# Fitting a nanobody to the helix and strand of a WYL domain-containing protein

A phenylalanine, the only aromatic residue of the binding site, closed a short, leucine-rich helix near the N terminus of the target, a WYL domain-containing protein from Chloroflexota. The site also included a β-strand bearing glutamate and arginine side chains. All structures here were computed, as was every verdict on whether a swap helped binding, hurt it or left it alone; nothing was measured.

Target sequence: MNLLKRLFGGAANSEAASQDSDALIYYVKGNKCGAITRVRIDRRNDLSRDDDDNFFVRKVVVDSKCYGQVEIELCFDPQYNEISREIRGGVFVTRQDWEAQEAEKRQP

Starting nanobody: EVQLAESGGGLVEPGGSLRLSCAASGRSISNYIMGWGRQAPGKQRELVATIDPGGITEYVDSVKGRFTISRDNAKNTVYLQMNSLKPEDTAVYYCNATLISDDGRERSSWGQGTQVTVSS

Folding the sequences together gives this model.
């Protein structure tokens, strides 16, 4: 069950094409305080190219609640299909998980 | 690094069967959580099935009773037996290998995919 969320919580298949064709949106939950952070990766500007014409990005995601750090690395083929992901200090989660967090913040 | 090569896709009539194979290389899959995902045109990639190092399986509801994931660690290969295929199973099927290290680092890789088309 949790593996399903981790593998499919990435933005490679998200609604990035519906609002912003260059955005890949990921959601990461930090191990320190469990805060979920929305991460935007710009396909044109944020990715580096390797020797095989694949793309990659390394990011340190810092949550705004407890300033916990989550290290991520993503790799994509030339068509921007995700080929690998790596995470340390947290887990990938879904947009639904992030929306539930946002809804809880609004409750008294 | 583990590399994954899927095979066994093709065109099949509704109600038919296919067996997909995922040959892994570069590393033994013995300690990996292995899985299959699929992506239909215009849709998000969805997970279909997983099998952990101990042989415990998990399936999404839409394929339970029809699909069976298995692993053969000696051949470094994972299989997906797909029975009672429906047009909505049409997709590119991708193998996944996920390793969780002792230090909590999680790394996941996908293969290039194999096309499955279910059509009359």
């Amino acid at each position: 069950m949790n593996l399903l969320k981790r593998l499919f919580g990435g933005a490679a298949n998200s609604e990035a094409a519906s609002q912003d064709s260059d955005a890949l949106i990921y959601y990461v939950k930090g191990n320190k305080c469990g805060a979920i952070t929305r991460v935007r990766i710009d396909r044109r500007n944020d990715l580096s190219r390797d020797d095989d014409d694949n793309f990659f990005v390394r990011k340190v995601v810092v949550d705004s609640k407890c300033y916990g750090q989550v290290e991520i690395e993503l790799c994509f083929d030339p068509q921007y299909n995700e080929i690998s992901r790596e995470i340390r200090g947290g887990v990938f989660v879904t947009r639904q998980d992030w929306e539930a967090q946002e809804a809880e913040k609004r409750q008294p | 690094e583990v590399q994954l090569a899927e095979s066994g896709g093709g065109l099949v009539e509704p109600g038919g069967s296919l067996r997909l194979s995922c040959a892994a290389s570069g590393r033994s899959i013995s300690n990996y959580i292995m899985g299959w995902g699929r992506q239909a045109p215009g849709k998000q990639r969805e997970l279909v099935a997983t099998i952990d190092p101990g042989g415990i399986t998990e399936y999404v509801d839409s394929v339970k009773g029809r699909f069976t994931i298995s692993r053969d660690n000696a051949k470094n290969t994972v299989y997906l037996q797909m029975n009672s295929l429906k047009p909505e199973d049409t997709a590119v099927y991708y193998c996944n290998a996920t390793l969780i290290s002792d230090d909590g680092r999680e790394r996941s890789s996908w293969g290039q995919g194999t096309q499955v088309t279910v059509s009359s």

Numbering ran sequentially along each chain, without an antibody scheme, and residues belong to the binder unless marked as the target's.

In the starting model, Ile33, Leu47, Thr50 and Asn96 lay against the target helix, while Arg45 and Trp110 also touched its phenylalanine, Phe8. Glu106, Ser108 and Trp110 formed backbone hydrogen bonds with target Ile87, Arg85 and Ile83, respectively, pairing as neighbouring strands do in a sheet.

## 1. Positions 33, 58, 98 and 105

Combining p.Ile33Val, p.Glu58Trp, p.Thr98Ile and p.Arg105Ser gave a predicted loss against the starting design. The shorter Val33 no longer reached target Leu3, Trp58 traded target Met1 for Leu4, and Ser105 lacked the salt bridge to target Glu86. New packing between Ile98 and target Leu7 apparently did not compensate.

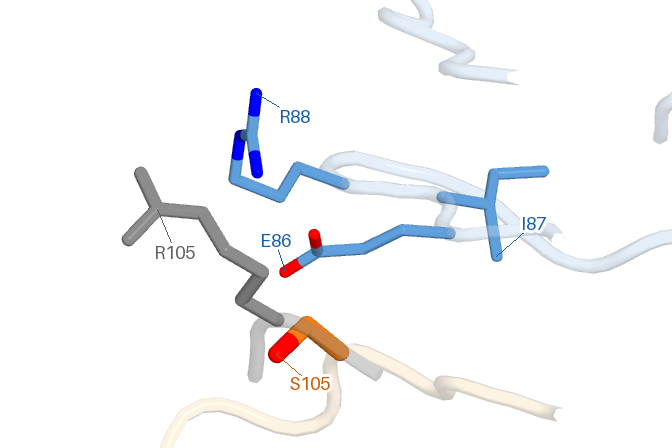
The p.Arg105Ser swap, with the old side chain gray, the new one orange, and target Glu86, Ile87 and Arg88 blue. The close-ups each come from a single predicted structure, whose polar contacts are dashed; the text goes by what most predictions agree on, which may be fewer bonds.

## 2. Positions 50, 105, 106 and 109

A large predicted loss followed p.Thr50Asp, p.Arg105Asn, p.Glu106Val and p.Ser109Gly. The binder could not be placed reliably, so its new contacts were unknown. Plausible costs were removing the charged partners of target Arg6 and Glu86 and putting a carboxylate beside target Leu3.

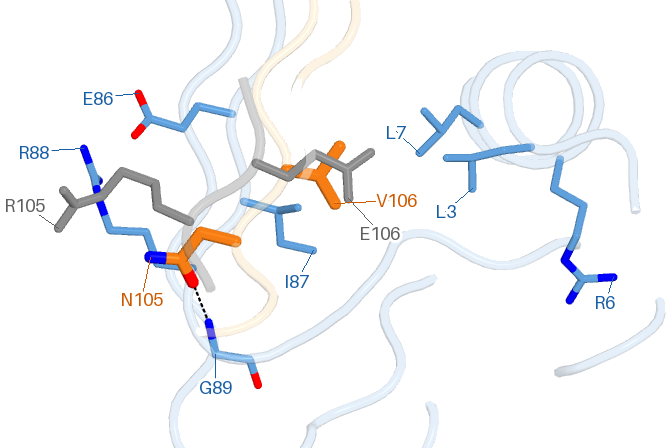
The swaps p.Arg105Asn and p.Glu106Val near target Arg6, Leu7, Glu86 and Arg88.

## 3. Positions 58 and 108

The pair p.Glu58Tyr and p.Ser108Asn also produced a large predicted loss. Glu58 had hydrogen-bonded to the backbone of target Met1, whereas tyrosine found no lasting partner. Asn108 kept the backbone bond to target Arg85 and added packing there, which made position 58 the more visible suspect, though neither swap was isolated.

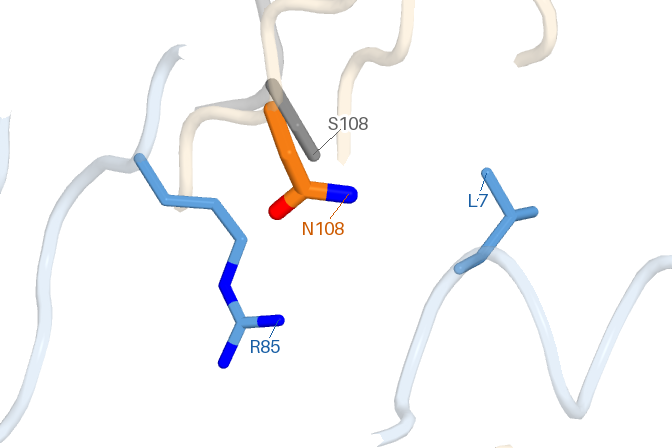
The p.Ser108Asn swap with target Leu7 and Arg85.

## 4. Positions 98 and 109

Together, p.Thr98Ala and p.Ser109Leu brought a predicted gain, and both were carried forward. The old residues had only grazed the target. Now Ala98 sat against target Leu3 and Leu4, and Leu109 against target Ser84. Ile33 also reached target Asn2 and Leu4, and Leu47 reached target Lys5. A small methyl group at 98 may have let the helix settle closer, although the credit belonged to the pair.

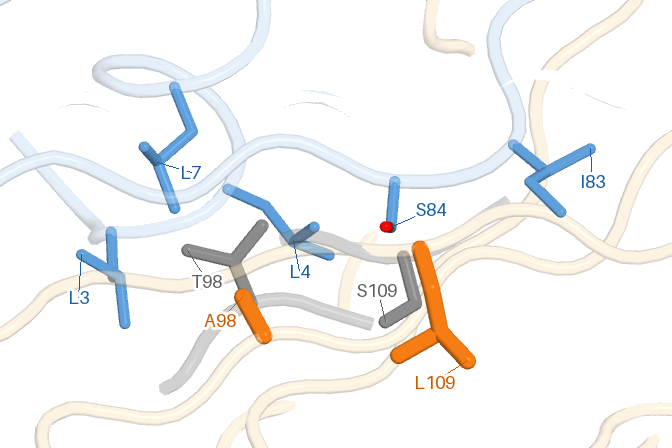
The swaps p.Thr98Ala and p.Ser109Leu with target Leu3, Leu4, Leu7, Ile83 and Ser84.

## 5. Positions 28, 105, 106 and 108

Against variant 4, now the best design so far, p.Ser28Thr, p.Arg105Trp, p.Glu106Val and p.Ser108Thr caused a large predicted loss. The strand pairing survived, but salt bridges vanished between Arg105 and target Glu71 and Glu86, Glu106 and target Arg6, and Glu58 and target Lys5. Broader packing by Trp105 seemed a poor exchange. Position 28 stayed off the interface.

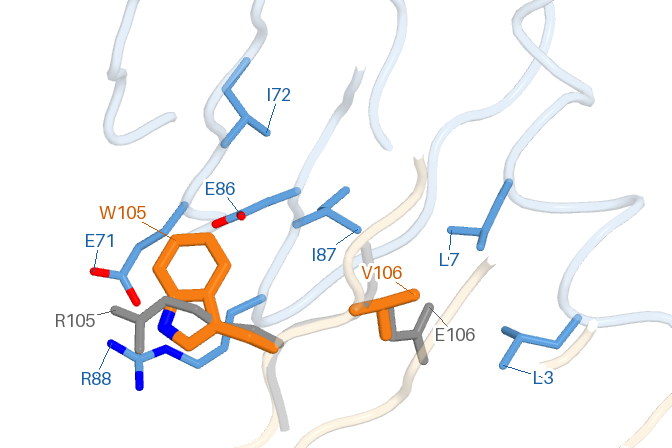
The swaps p.Arg105Trp and p.Glu106Val among target Leu7, Glu71, Glu86, Ile87 and Arg88.

## 6. Position 105

On its own, p.Arg105Trp gave a predicted loss. The indole spread over target Glu71, Glu86, Ile87 and Arg88 and removed a positive charge from beside that arginine. However, Arg105 had formed salt bridges with both target glutamates, and these were probably worth more than the added surface.

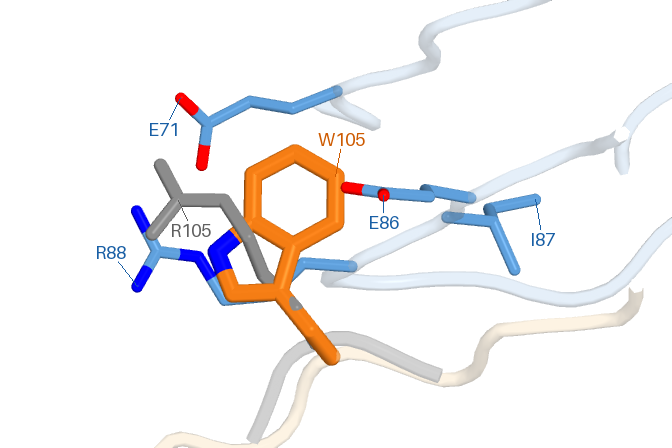
The p.Arg105Trp swap beside target Glu71, Glu86, Ile87 and Arg88.

## 7. Positions 58 and 104

With p.Glu58Ala and p.Gly104Asp, the predicted loss was large. No dependable model of the complex emerged. Alanine could not replace the salt bridge from Glu58 to target Lys5, and aspartate may have restricted a loop shape that glycine allowed.

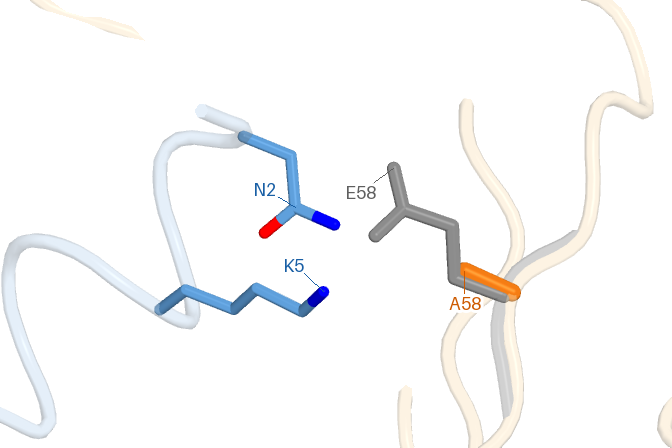
The p.Glu58Ala swap, laid onto the earlier design's pose, with target Asn2 and Lys5.

## 8. Positions 35, 58, 98 and 99

The swaps p.Gly35Lys, p.Glu58Pro, p.Ala98Phe and p.Leu99Trp led to a large predicted loss. The binding geometry was uncertain. Gly35, Ala98 and Leu99 had all lain near target Leu3 or Leu4, so bulkier replacements may have crowded the helix, while proline removed the charge that paired with target Lys5.

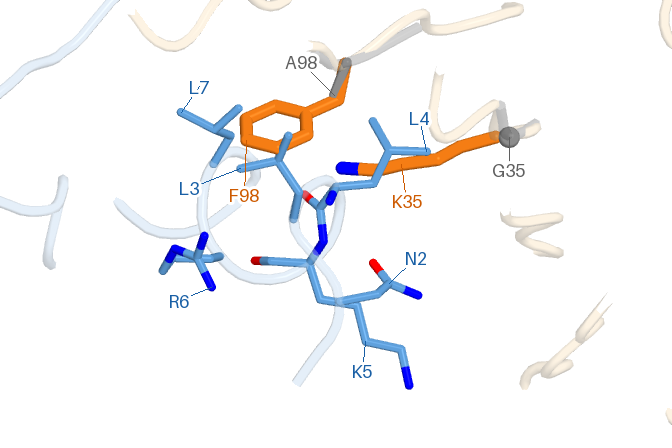
The swaps p.Ala98Phe and p.Gly35Lys, overlaid on the earlier pose, with target Asn2 through Leu7.

## 9. Positions 33, 35, 99 and 108

Introducing p.Ile33Leu, p.Gly35Ala, p.Leu99Ile and p.Ser108Pro resulted in a large predicted loss. There was no trustworthy structure to inspect, but chemistry offered a candidate cause. Proline lacks a backbone amide hydrogen and fits strands poorly, so it could have broken the pairing with target Arg85.

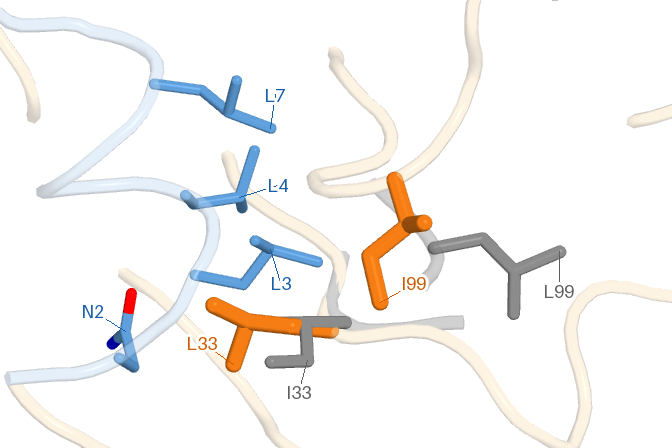
The swaps p.Ile33Leu and p.Leu99Ile, superposed on the earlier pose, with target Asn2, Leu3, Leu4 and Leu7.

## 10. Positions 104 and 106

The variant carrying p.Gly104Trp and p.Glu106Asp showed a large predicted loss. Its placement on the target was unresolved. Glu106 had lain along target Leu3 and Leu7 while its carboxylate met target Arg6. Aspartate keeps the charge but is a methylene shorter, and may have served neither role; tryptophan at 104 could equally have disturbed the loop.

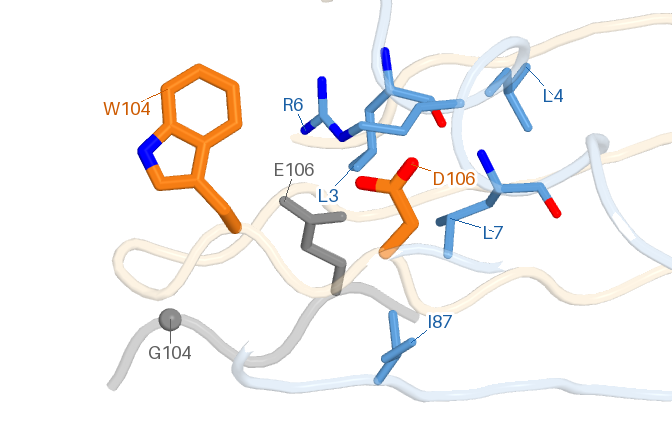
The swaps p.Glu106Asp and p.Gly104Trp, laid onto the earlier pose, with target Leu3, Arg6, Leu7 and Ile87.

## 11. Positions 96, 100, 104 and 106

For p.Asn96Tyr, p.Ile100Val, p.Gly104Phe and p.Glu106Trp, a large loss was again predicted. The binder shifted, with positions 96 and 100 letting go of target Leu4 and Leu3, respectively. Trp106 retained the backbone bond to target Ile87 but gave up the salt bridge to target Arg6. The damage appeared concentrated on the helix side.

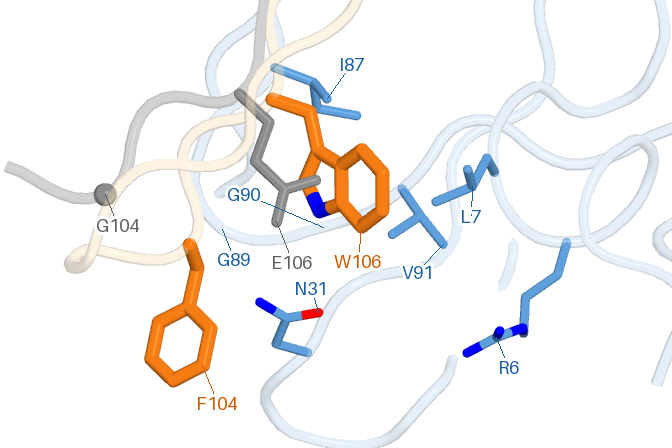
The swaps p.Glu106Trp and p.Gly104Phe near target Arg6, Leu7, Ile87 and Gly89.

## 12. Positions 33, 107, 108 and 109

The set p.Ile33Tyr, p.Arg107Gln, p.Ser108Trp and p.Leu109Tyr yielded a large predicted loss. Every swapped position kept its partners, and Gln107 even added a hydrogen bond to target Glu86. Arg105 lost its salt bridge to target Glu71, but Asp103 gained one to target Arg88. The contacts did not explain so large a drop.

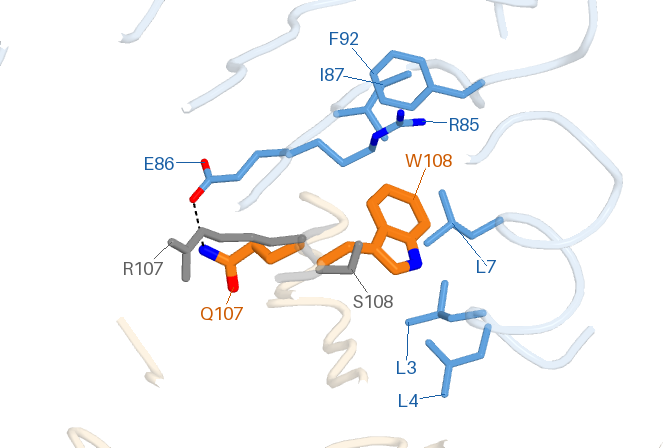
The swaps p.Ser108Trp and p.Arg107Gln with target Leu7, Arg85 and Glu86.

## 13. Positions 35 and 96

Pairing p.Gly35Asn with p.Asn96Met meant a predicted loss. Asn96 had rested against target Leu4, but methionine held no stable contact. The binder moved, separating Ile33, Arg45 and Leu47 from target Asn2, Phe8 and Lys5, respectively. Larger side chains here may have nudged the helix out of its seat.

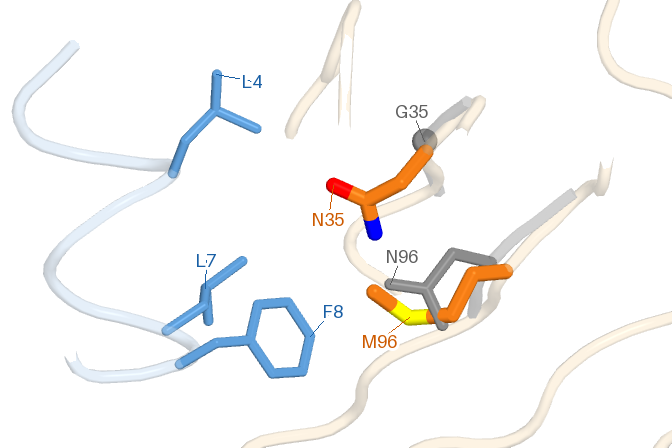
The swaps p.Asn96Met and p.Gly35Asn beside target Leu4, Leu7 and Phe8.

## 14. Positions 58, 98, 107 and 108

After p.Glu58Tyr, p.Ala98Phe, p.Arg107His and p.Ser108Glu came a large predicted loss. The model was too uncertain to show contacts. As in variant 8, the partner of target Lys5 was gone and a ring replaced the methyl group beside target Leu3 and Leu4; either could have contributed.

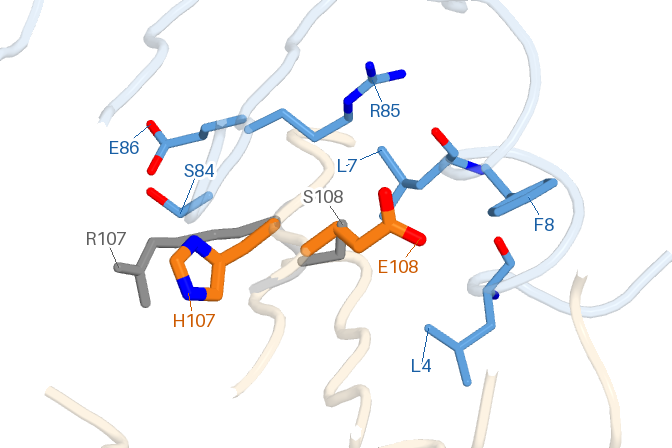
The swaps p.Ser108Glu and p.Arg107His, overlaid on the earlier pose, with target Leu7, Arg85 and Glu86.

## 15. Position 33

The single swap p.Ile33Thr delivered a predicted gain and joined Ala98 and Leu109 in the best design so far. Isoleucine had touched target Asn2, Leu3 and Leu4, while threonine touched only the last, and Arg45 parted from target Phe8. These reduced contacts offered no clear reason for the gain.

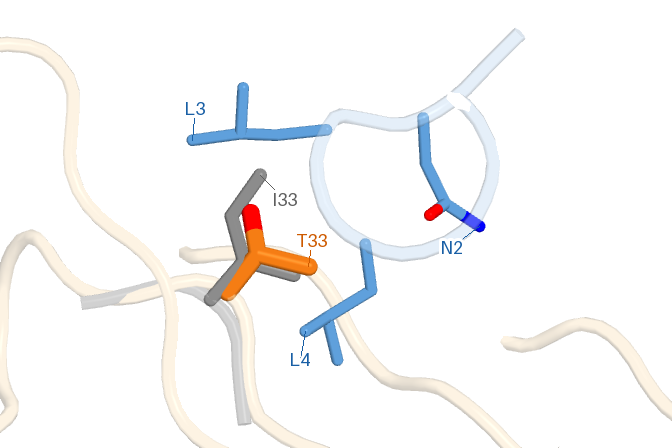
The p.Ile33Thr swap with target Asn2, Leu3 and Leu4.

## 16. Position 105

Made on variant 15, p.Arg105Trp left predicted binding essentially unchanged and was not kept. Tryptophan covered target Glu71, Ile72, Glu86, Ile87 and Arg88. This time the outgoing arginine had bridged only to target Glu86, whereas the one replaced in variant 6 had also bridged to target Glu71. With less charge pairing to surrender, the added packing may have been enough to break even.

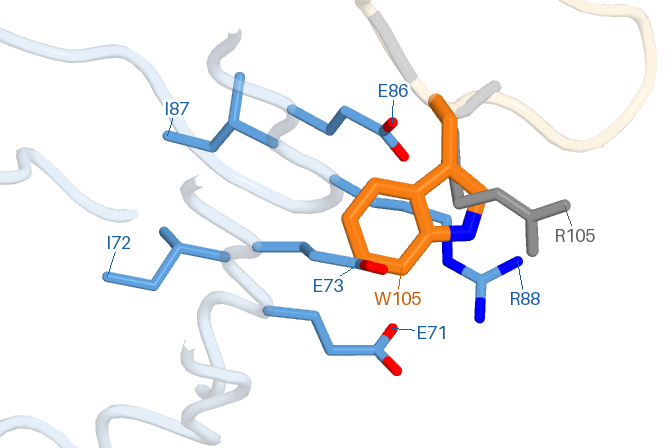
The p.Arg105Trp swap against target Glu71 through Glu73 and Glu86 through Arg88.

## 17. Positions 34, 58, 103 and 105

Taken together, p.Met34Thr, p.Glu58Thr, p.Asp103Trp and p.Arg105Trp gave a predicted loss. Trp105 sat as it had in variant 16, position 103 kept its backbone hydrogen bond to target Arg88, and position 34 remained marginal. Thr58 still touched target Lys5 but could not form the salt bridge, the likeliest visible cost.

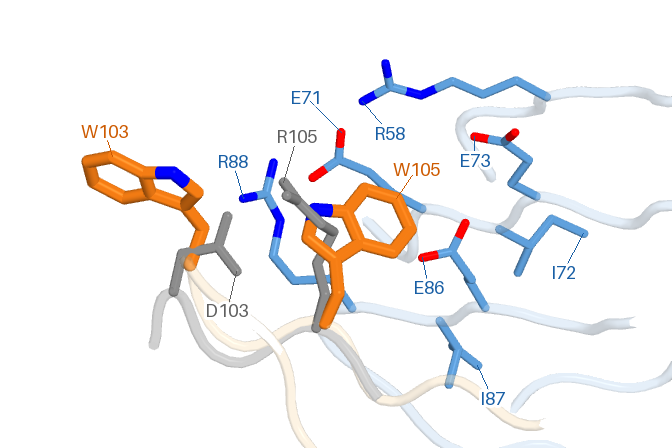
The swaps p.Arg105Trp and p.Asp103Trp near target Arg58, Glu71, Glu86 and Arg88.

## 18. Positions 31, 33, 105 and 108

The combination p.Asn31Asp, p.Thr33Phe, p.Arg105Trp and p.Ser108Gly earned a predicted gain over variant 15, and all four swaps were retained. Phe33 spanned target Asn2, Leu3 and Leu4, while Trp105 again lay across two target strands. Gly108 gave up packing against target Leu7 but kept the backbone bond to target Arg85, and Asp31 had no regular partner. Elsewhere, Asn96 reached target Phe8 and Glu106 added packing against target Arg6. Since Trp105 alone had been neutral, the gain presumably required at least one of its companions.

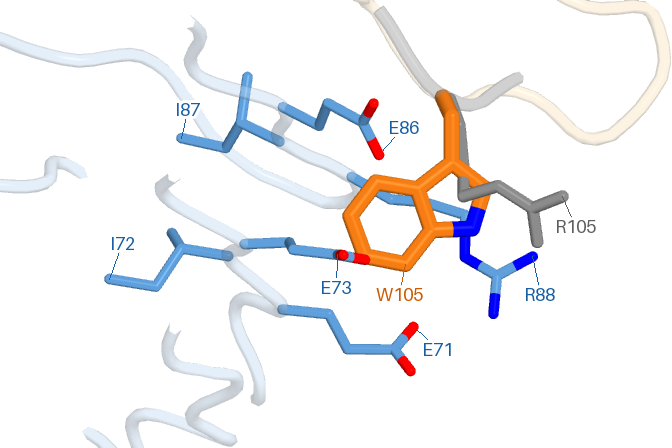
The p.Arg105Trp swap with target Glu71, Ile72, Glu86, Ile87 and Arg88.

## 19. Positions 34, 98, 104 and 108

Relative to variant 18, p.Met34Glu, p.Ala98Val, p.Gly104Tyr and p.Gly108Ala produced a large predicted loss. No convincing bound arrangement was found. Three small residues had grown, possibly crowding the interface, and glutamate replaced a methionine that usually points into a nanobody's core.

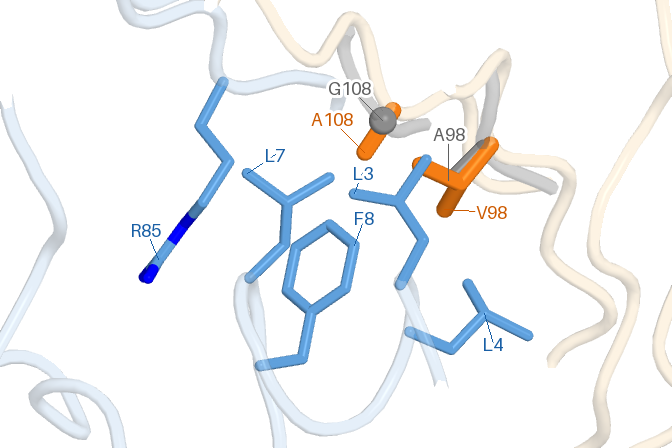
The swaps p.Gly108Ala and p.Ala98Val, laid onto the earlier pose, with target Leu3, Leu4, Leu7, Phe8 and Arg85.

## What this target wanted from a binder

Variant 18 was the best overall, with a confidently modelled interface and a large predicted gain over the start. It carried p.Asn31Asp, p.Ile33Phe, p.Thr98Ala, p.Arg105Trp, p.Ser108Gly and p.Ser109Leu.

Final nanobody: EVQLAESGGGLVEPGGSLRLSCAASGRSISDYFMGWGRQAPGKQRELVATIDPGGITEYVDSVKGRFTISRDNAKNTVYLQMNSLKPEDTAVYYCNAALISDDGWERGLWGQGTQVTVSS

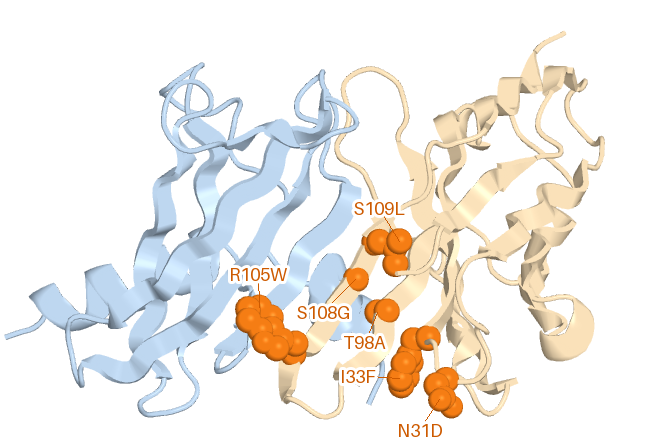
The final complex, with the target pale blue, the binder pale orange and side chains that differ from the start as orange spheres.

The predictions favored a close-fitting, largely nonpolar seat for target Leu3, Leu4 and Phe8, built from Phe33, Leu47, Thr50, Asn96, Ala98, Ile100 and Trp110. Small residues seemed to suit positions 35 and 98, whereas position 33 accepted both threonine and phenylalanine. Around this seat, Glu58 and Glu106 matched the charges of target Lys5 and Arg6. Every variant replacing either glutamate was a predicted loss, though always alongside other swaps.

Along the target strand, the favored designs kept backbone pairing through positions 106, 108 and 110, with glycine or serine at 108, Arg107 facing target Glu86 and Leu109 against target Ser84. Position 105 could offer arginine's charge or tryptophan's broad face, depending on the surrounding design.

The predictions argued against added bulk at 35, 96 and 98, against replacing Gly104, and against proline or large side chains at 108. These warnings came from combined swaps, so they marked likely risks without establishing any single cause.